Researcher: The target is a ribosomal subunit interface protein from unclassified Candidatus Micrarchaeota, possibly just one domain of it.

Target sequence: MEIGYMVLRRIKRKARALRGKVFSKLGYVPANVTVSGLKAGEQVFQESVLEECRSSLRKIRKRVRASELKVHVKSSQRGKGRRFEIKGTVILVHGMLHASASDRDLYLALTRVLYELEHAAMHSRK

Starting design, a 70-residue minibinder: QSEDDRELQRRYEERGRKRFKQLLDKVEAGPNSKLAKQLKAFVRENGLDRTVPKQDPELRRRLKKLVRGQ

Here is the predicted structure of the unmutated complex.
Amino acid sequence: MEIGYMVLRRIKRKARALRGKVFSKLGYVPANVTVSGLKAGEQVFQESVLEECRSSLRKIRKRVRASELKVHVKSSQRGKGRRFEIKGTVILVHGMLHASASDRDLYLALTRVLYELEHAAMHSRK
Amino acid sequence: QSEDDRELQRRYEERGRKRFKQLLDKVEAGPNSKLAKQLKAFVRENGLDRTVPKQDPELRRRLKKLVRGQ
Repeated sequence: MEIGYMVLRRIKRKARALRGKVFSKLGYVPANVTVSGLKAGEQVFQESVLEECRSSLRKIRKRVRASELKVHVKSSQRGKGRRFEIKGTVILVHGMLHASASDRDLYLALTRVLYELEHAAMHSRK
Repeated sequence: QSEDDRELQRRYEERGRKRFKQLLDKVEAGPNSKLAKQLKAFVRENGLDRTVPKQDPELRRRLKKLVRGQ
């Protein structure tokens, strides 16, 4: 009976889980999603935008071999209003998917971009 | 504008509202957190109505209470 094998396998599983926890607590994020362009006063949105982009990339990867999702946010102040322009790019093995949207509501612009990328992936061949 | 376009817009809005609600839930759970301070600062610079997604009176009320109650 290989009791040592079972213990070693359990230790390896725990080591992988611990490494993930440590990186999360230290603010490290595995590099397959990039969110850039949020200004200093907009950093409150950074984590929620990143989380949504990860969820979106996970959905996209069910349909196509995608290596990366890049999202760039550009904001501008016009009168009393701030507008967000968002550009999204999914890097594929053999090409790219692109989408863009703008709105004064950051989350509305973001969800339009991500939904369009998800839709494009559904119609792409793997 | 077709029926498909209106339905798609509604789905975008629902998805965006859900994300803002999730952010607000986190801030309410840690009202002295860095995230809470950042949200309050953003509201001070941009106004309550520019921060809350499209005319959601409940989320607006929750955010207003957070900003004034801190």

How does the binder sit?

Modeller: All structures and binding outcomes here come from computer prediction, not measurement. The binder's first helix lies across the target's helices, with L8, R11 and Y12 near target Y115, R15 and R19 paired with target glutamates, and F20 on target Y107. Its second helix covers target V44 and F45 and reaches target R82.

Researcher: The first substitution in the binder is Y to I at position 12. The tyrosine packs on target L108, T111, R112 and Y115, with a backbone hydrogen bond to T111. What happens?

Modeller: Predicted affinity rises, making this the best design so far. I12 keeps the packing except on Y115 and loses the hydrogen bond, while binder E13 now meets target L108. A compact hydrophobic side chain may let the helix settle more comfortably.

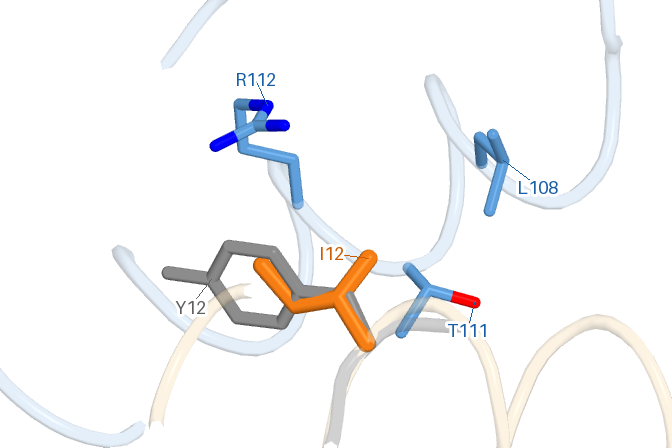
Y to I at position 12 beside target L108, T111 and R112, with the old side chain gray, the new one orange and target residues blue. These views use one predicted model apiece and draw its polar contacts as dashes; the discussion ignores those that don't recur across predictions.

Researcher: What about E to D at position 13 with G to E at position 16? E13 rests on target L108, and G16 grazes target Y107 and T111.

Modeller: That is a large predicted loss, with no reliable pose. A charged side chain may not fit where glycine faces the target, though the shorter D13 could also contribute.

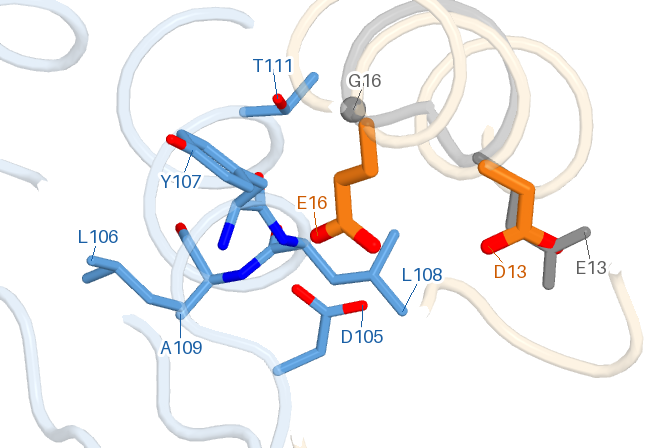
E to D at position 13 and G to E at position 16, overlaid on the earlier pose near target Y107, L108 and T111.

Researcher: And K to F at position 26, where lysine forms a salt bridge with target E51?

Modeller: It ranks far lower, and the binder's placement becomes uncertain. Phenylalanine cannot pair with glutamate, which probably matters.

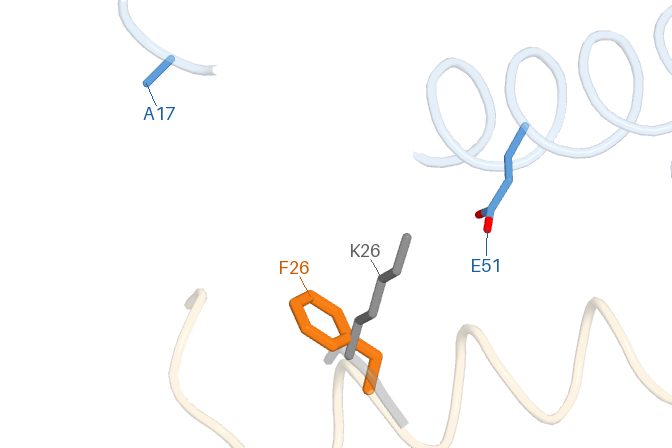
K to F at position 26, with target A17 and E51.

Researcher: Next is G to I at position 16 with R to Q at position 19. G16 skims target Y107 and T111; R19 packs on target Y107 and E52, forming a salt bridge with the latter.

Modeller: The pair is predicted to bind much worse, with no trustworthy pose. Crowding at 16 could explain this and the earlier glutamate result, but the loss of arginine is mixed in.

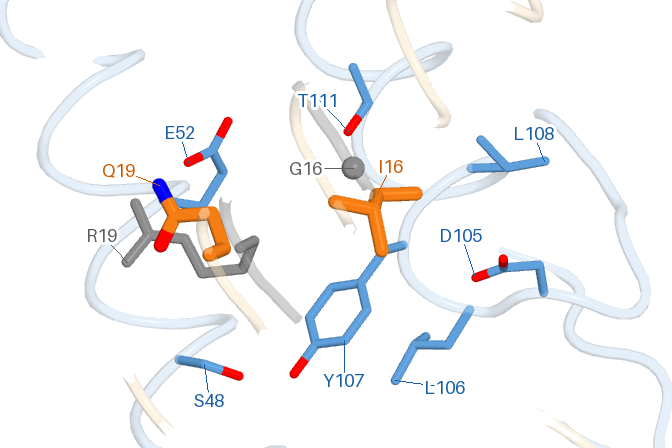
G to I at position 16 and R to Q at position 19, overlaid on the earlier pose near target E52, Y107 and T111.

Researcher: How about L to V at position 23 with K to P at position 26? L23 lies on target V44 and F45, and K26 pairs with target E51.

Modeller: Predicted affinity falls sharply, and no clear pose emerges. Valine has less reach, while proline removes the charge and tends to break helices; either could be responsible.

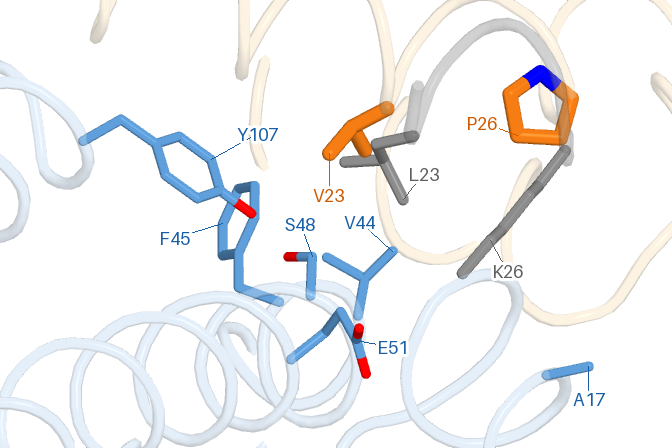
L to V at position 23 and K to P at position 26, with target V44, F45 and E51.

Researcher: D25 has no lasting contact with the target. What does D to W at position 25 do?

Modeller: It is expected to hurt badly. W25 finds no stable partner either, and binder L39 leaves target V44. The contacts hardly explain a loss this large.

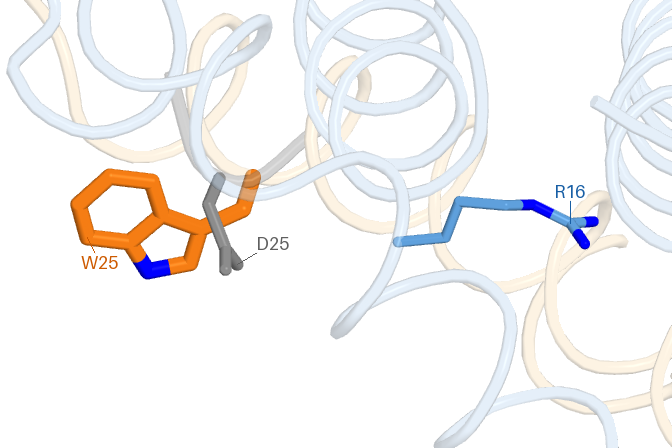
D to W at position 25, with target R16.

Researcher: Then F to L at position 20, where the ring sits against target Y107?

Modeller: This ranks much lower and has no dependable pose. Target Y107 may need a broad aromatic partner.

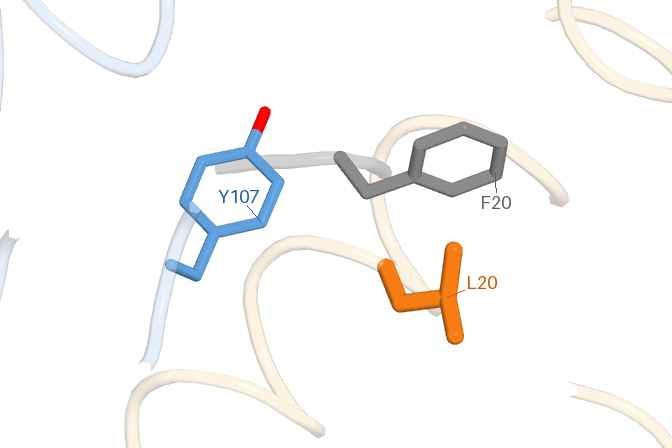
F to L at position 20, with target Y107.

Researcher: And L to I at position 39? The leucine touches target V44.

Modeller: The predicted loss is large, and the pose is unresolved. Isoleucine branches nearer the backbone, so it may disturb the helix or its packing.

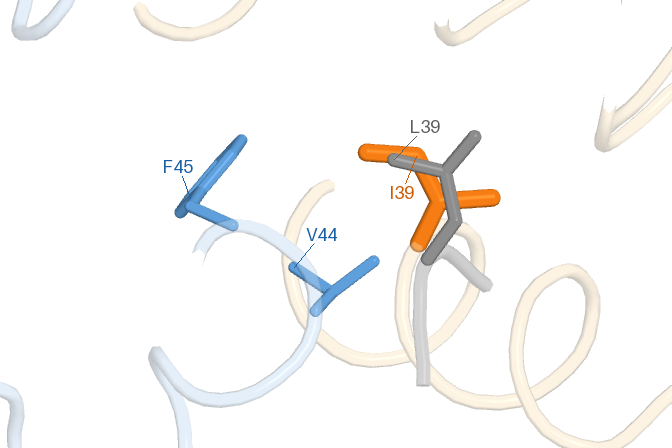
L to I at position 39, with target V44 and F45.

Researcher: The next step pairs R to K at position 15 with F to I at position 20. R15 bridges target E52 and E118 and packs on T111, near the like-charged K59. F20 contacts target Y107.

Modeller: It is predicted to bind far worse, without a convincing pose. Losing the ring again may be enough, so the effect of lysine is unknown.

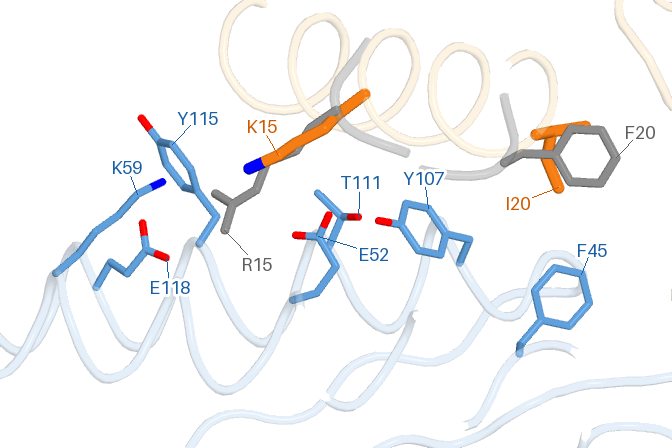
R to K at position 15 and F to I at position 20, with target E52, Y107 and E118.

Researcher: What about Q to E at position 38 with L to I at position 39? Both old residues lie on target V44.

Modeller: It ranks far lower, with no settled placement. I39 alone already gives a large predicted loss, so this says little about E38.

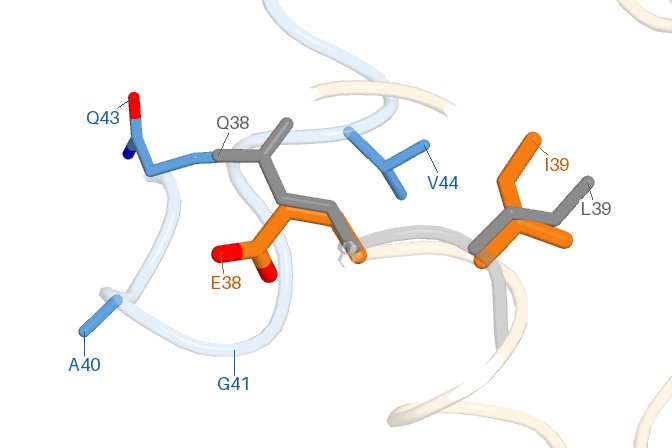
Q to E at position 38 and L to I at position 39, overlaid on the earlier pose near target Q43 and V44.

Researcher: Now R to I at position 19 with Q to L at position 38, replacing residues that contact target E52 and Y107, and target V44, respectively?

Modeller: Predicted affinity drops steeply, leaving no credible pose. Both positions turn from polar to hydrophobic, and their effects cannot be separated.

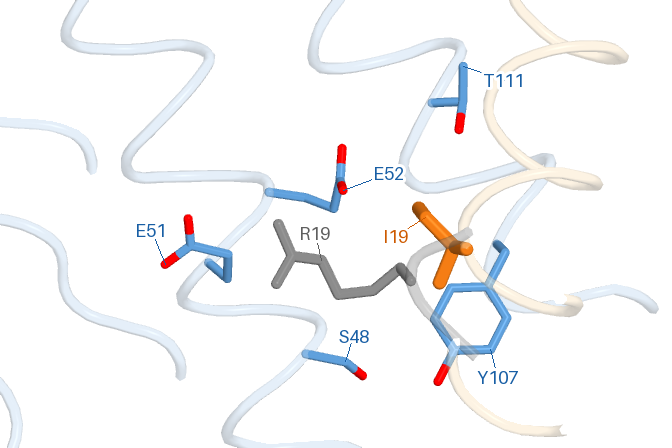
R to I at position 19, with target E51, E52 and Y107.

Researcher: And R to A at position 11 with L to P at position 35? R11 by now has no consistent target contact, and L35 rests on target V44.

Modeller: The rank is about the same, so neither is kept. A11 stays unengaged and P35 only brushes V44. Binder I12, R19 and F42 pick up target Y115, E51 and R82, respectively. Neither replaced side chain appears essential.

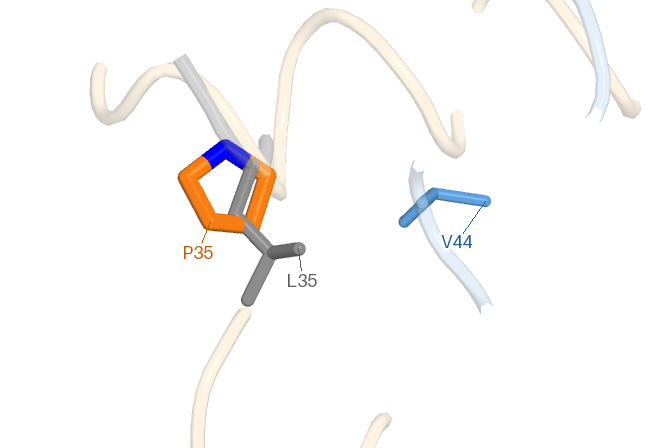
L to P at position 35, with target V44.

Researcher: What of E to R at position 28 with A to S at position 29? Neither old residue regularly touches the target.

Modeller: They are expected to hurt greatly, and the pose is in doubt. No direct contact explains it; altered charge or helix stability might.

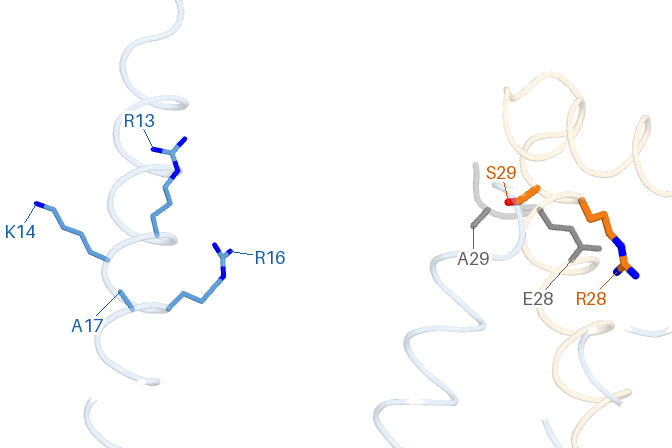
E to R at position 28 and A to S at position 29, with target R13, K14, R16 and A17.

Researcher: Next comes L to K at position 8 with Q to E at position 38. L8 packs on target Y115 and Q38 on target V44.

Modeller: The pair is predicted to bind better and becomes the best design so far. Both contacts persist, probably because long charged side chains can pack through their carbon stems. Binder I12 regains target Y115 and its backbone hydrogen bond to target T111, and binder R19 reaches target E51. Neither substitution can take sole credit.

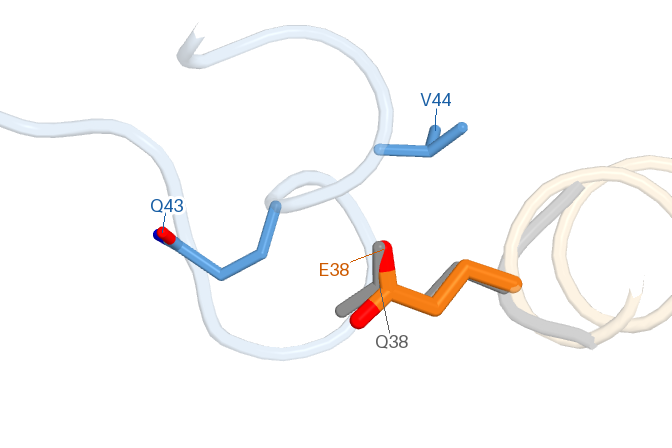
Q to E at position 38, with target Q43 and V44.

Researcher: Q9 now hydrogen-bonds to target R112. How does Q to E at position 9 fare?

Modeller: Predicted affinity is essentially unchanged, so Q9 stays. E9 forms a salt bridge with R112, which may be worth little more than the hydrogen bond once the cost of shedding water is paid.

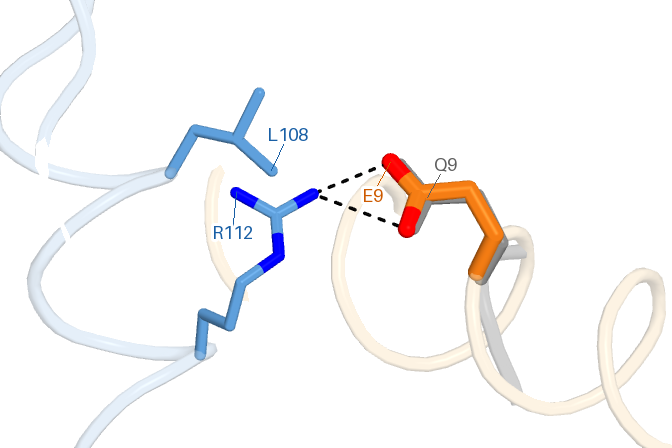
Q to E at position 9, with target L108 and R112.

Researcher: In the loop, what about R to S at position 50 with V to I at position 52? R50 hydrogen-bonds to the backbone of target K80 and packs on target G81 and the like-charged R104. V52 has no regular partner.

Modeller: It ranks roughly level and is not kept. S50 bonds to the backbone of target R82, I52 grazes target D105, and binder T51 meets target F45. However, binder L23 and L39 leave target V44, and binder E45 loses its salt bridge to target R82. The changes may cancel.

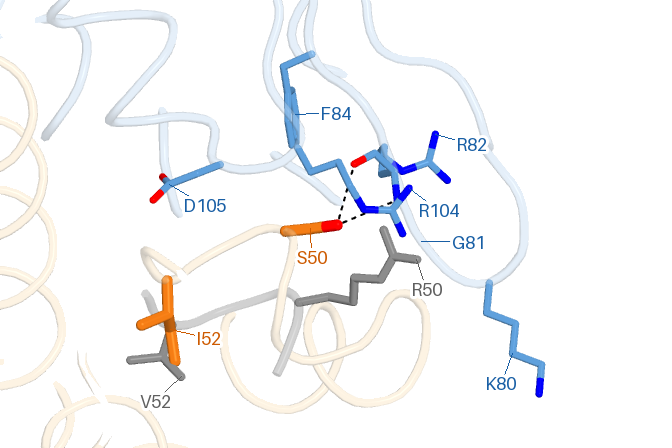
R to S at position 50 and V to I at position 52, with target K80, R82, R104 and D105.

Researcher: And R to A at position 19? The arginine now packs on target S48, E51, E52 and Y107, with salt bridges to both glutamates.

Modeller: That brings a large predicted loss and no reliable pose. Alanine removes both charge and bulk, and either could matter.

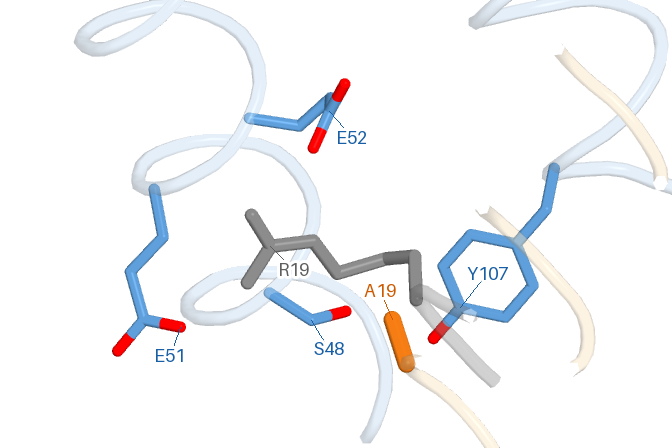
R to A at position 19, overlaid on the earlier pose near target S48, E51, E52 and Y107.

Researcher: Then R to L at position 19, from those same contacts, with L to M at position 35, which lies on target V44?

Modeller: This ranks higher and is now the best design so far. L19 packs on target E52 and Y107 without salt bridges, and M35 lightly touches target V44 and E47. Binder R15 gains target L114, binder L23 gains target Y107, and binder E38 bonds to the backbone of target V44, which binder L39 leaves. Charge at 19 thus seems dispensable given a well-shaped side chain, though M35 may share the credit.

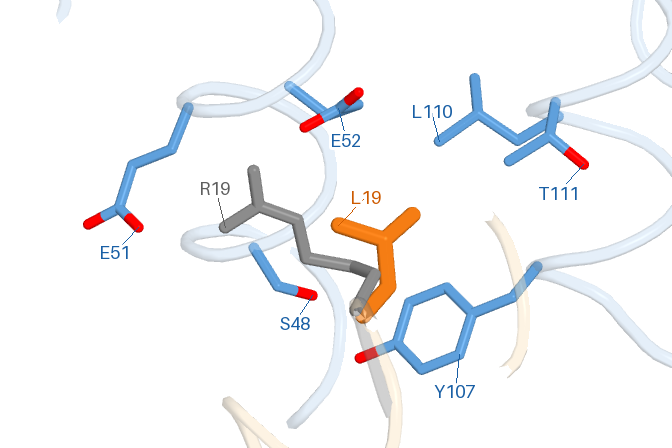
R to L at position 19, with target E52, Y107 and L110.

Researcher: What about L to I at position 19 with F to Q at position 20? L19 contacts target E52 and Y107, and F20 also contacts Y107.

Modeller: Predicted affinity falls, so neither is kept. The same contacts remain, but their fit may be poorer: isoleucine branches differently, and glutamine has no ring.

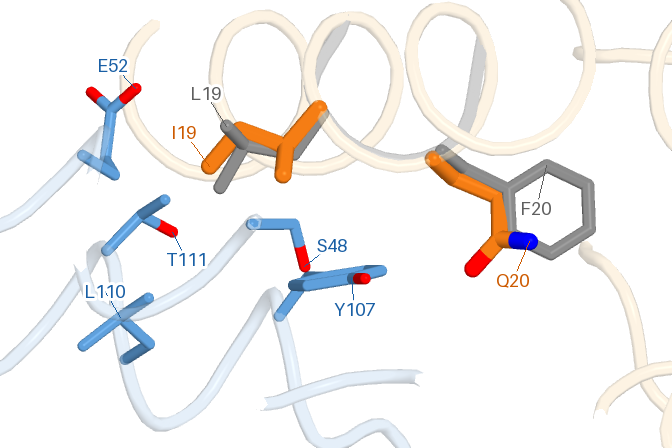
L to I at position 19 and F to Q at position 20, with target E52 and Y107.

Researcher: Which design is best overall?

Modeller: The one carrying K8, I12, L19, M35 and E38. It is predicted to bind far better than the start, with a confidently modelled interface.

Final sequence: QSEDDREKQRRIEERGRKLFKQLLDKVEAGPNSKMAKELKAFVRENGLDRTVPKQDPELRRRLKKLVRGQ

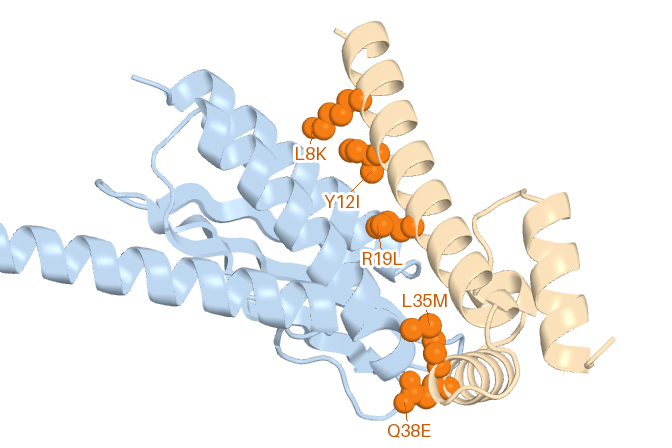
The final complex, with the target pale blue, the binder pale orange and side chains that differ from the start as orange spheres.

Researcher: So what does this target want from a binder?

Modeller: The predictions favor a helix with hydrophobic side chains along its middle: isoleucine at 12 against target T111, R112 and Y115, and leucines at 19 and 23 joining phenylalanine at 20 around target Y107. Positive residues flank these, with binder K8 pairing with target E116, binder R15 with target E52 and E118, and binder K26 with target E51. On the second helix, E38 holds target V44, F42 packs on target F45, R82 and F84, and E45 and N46 engage target R82, though positions 42, 45 and 46 are untested.

The predictions argue against losing the ring at 20 or the lysine at 26, and against alanine at 19, isoleucine at 39 or tryptophan at 25. Less certainly, since those substitutions come in pairs, they favor keeping glycine at 16 and leaving 28 and 29 alone.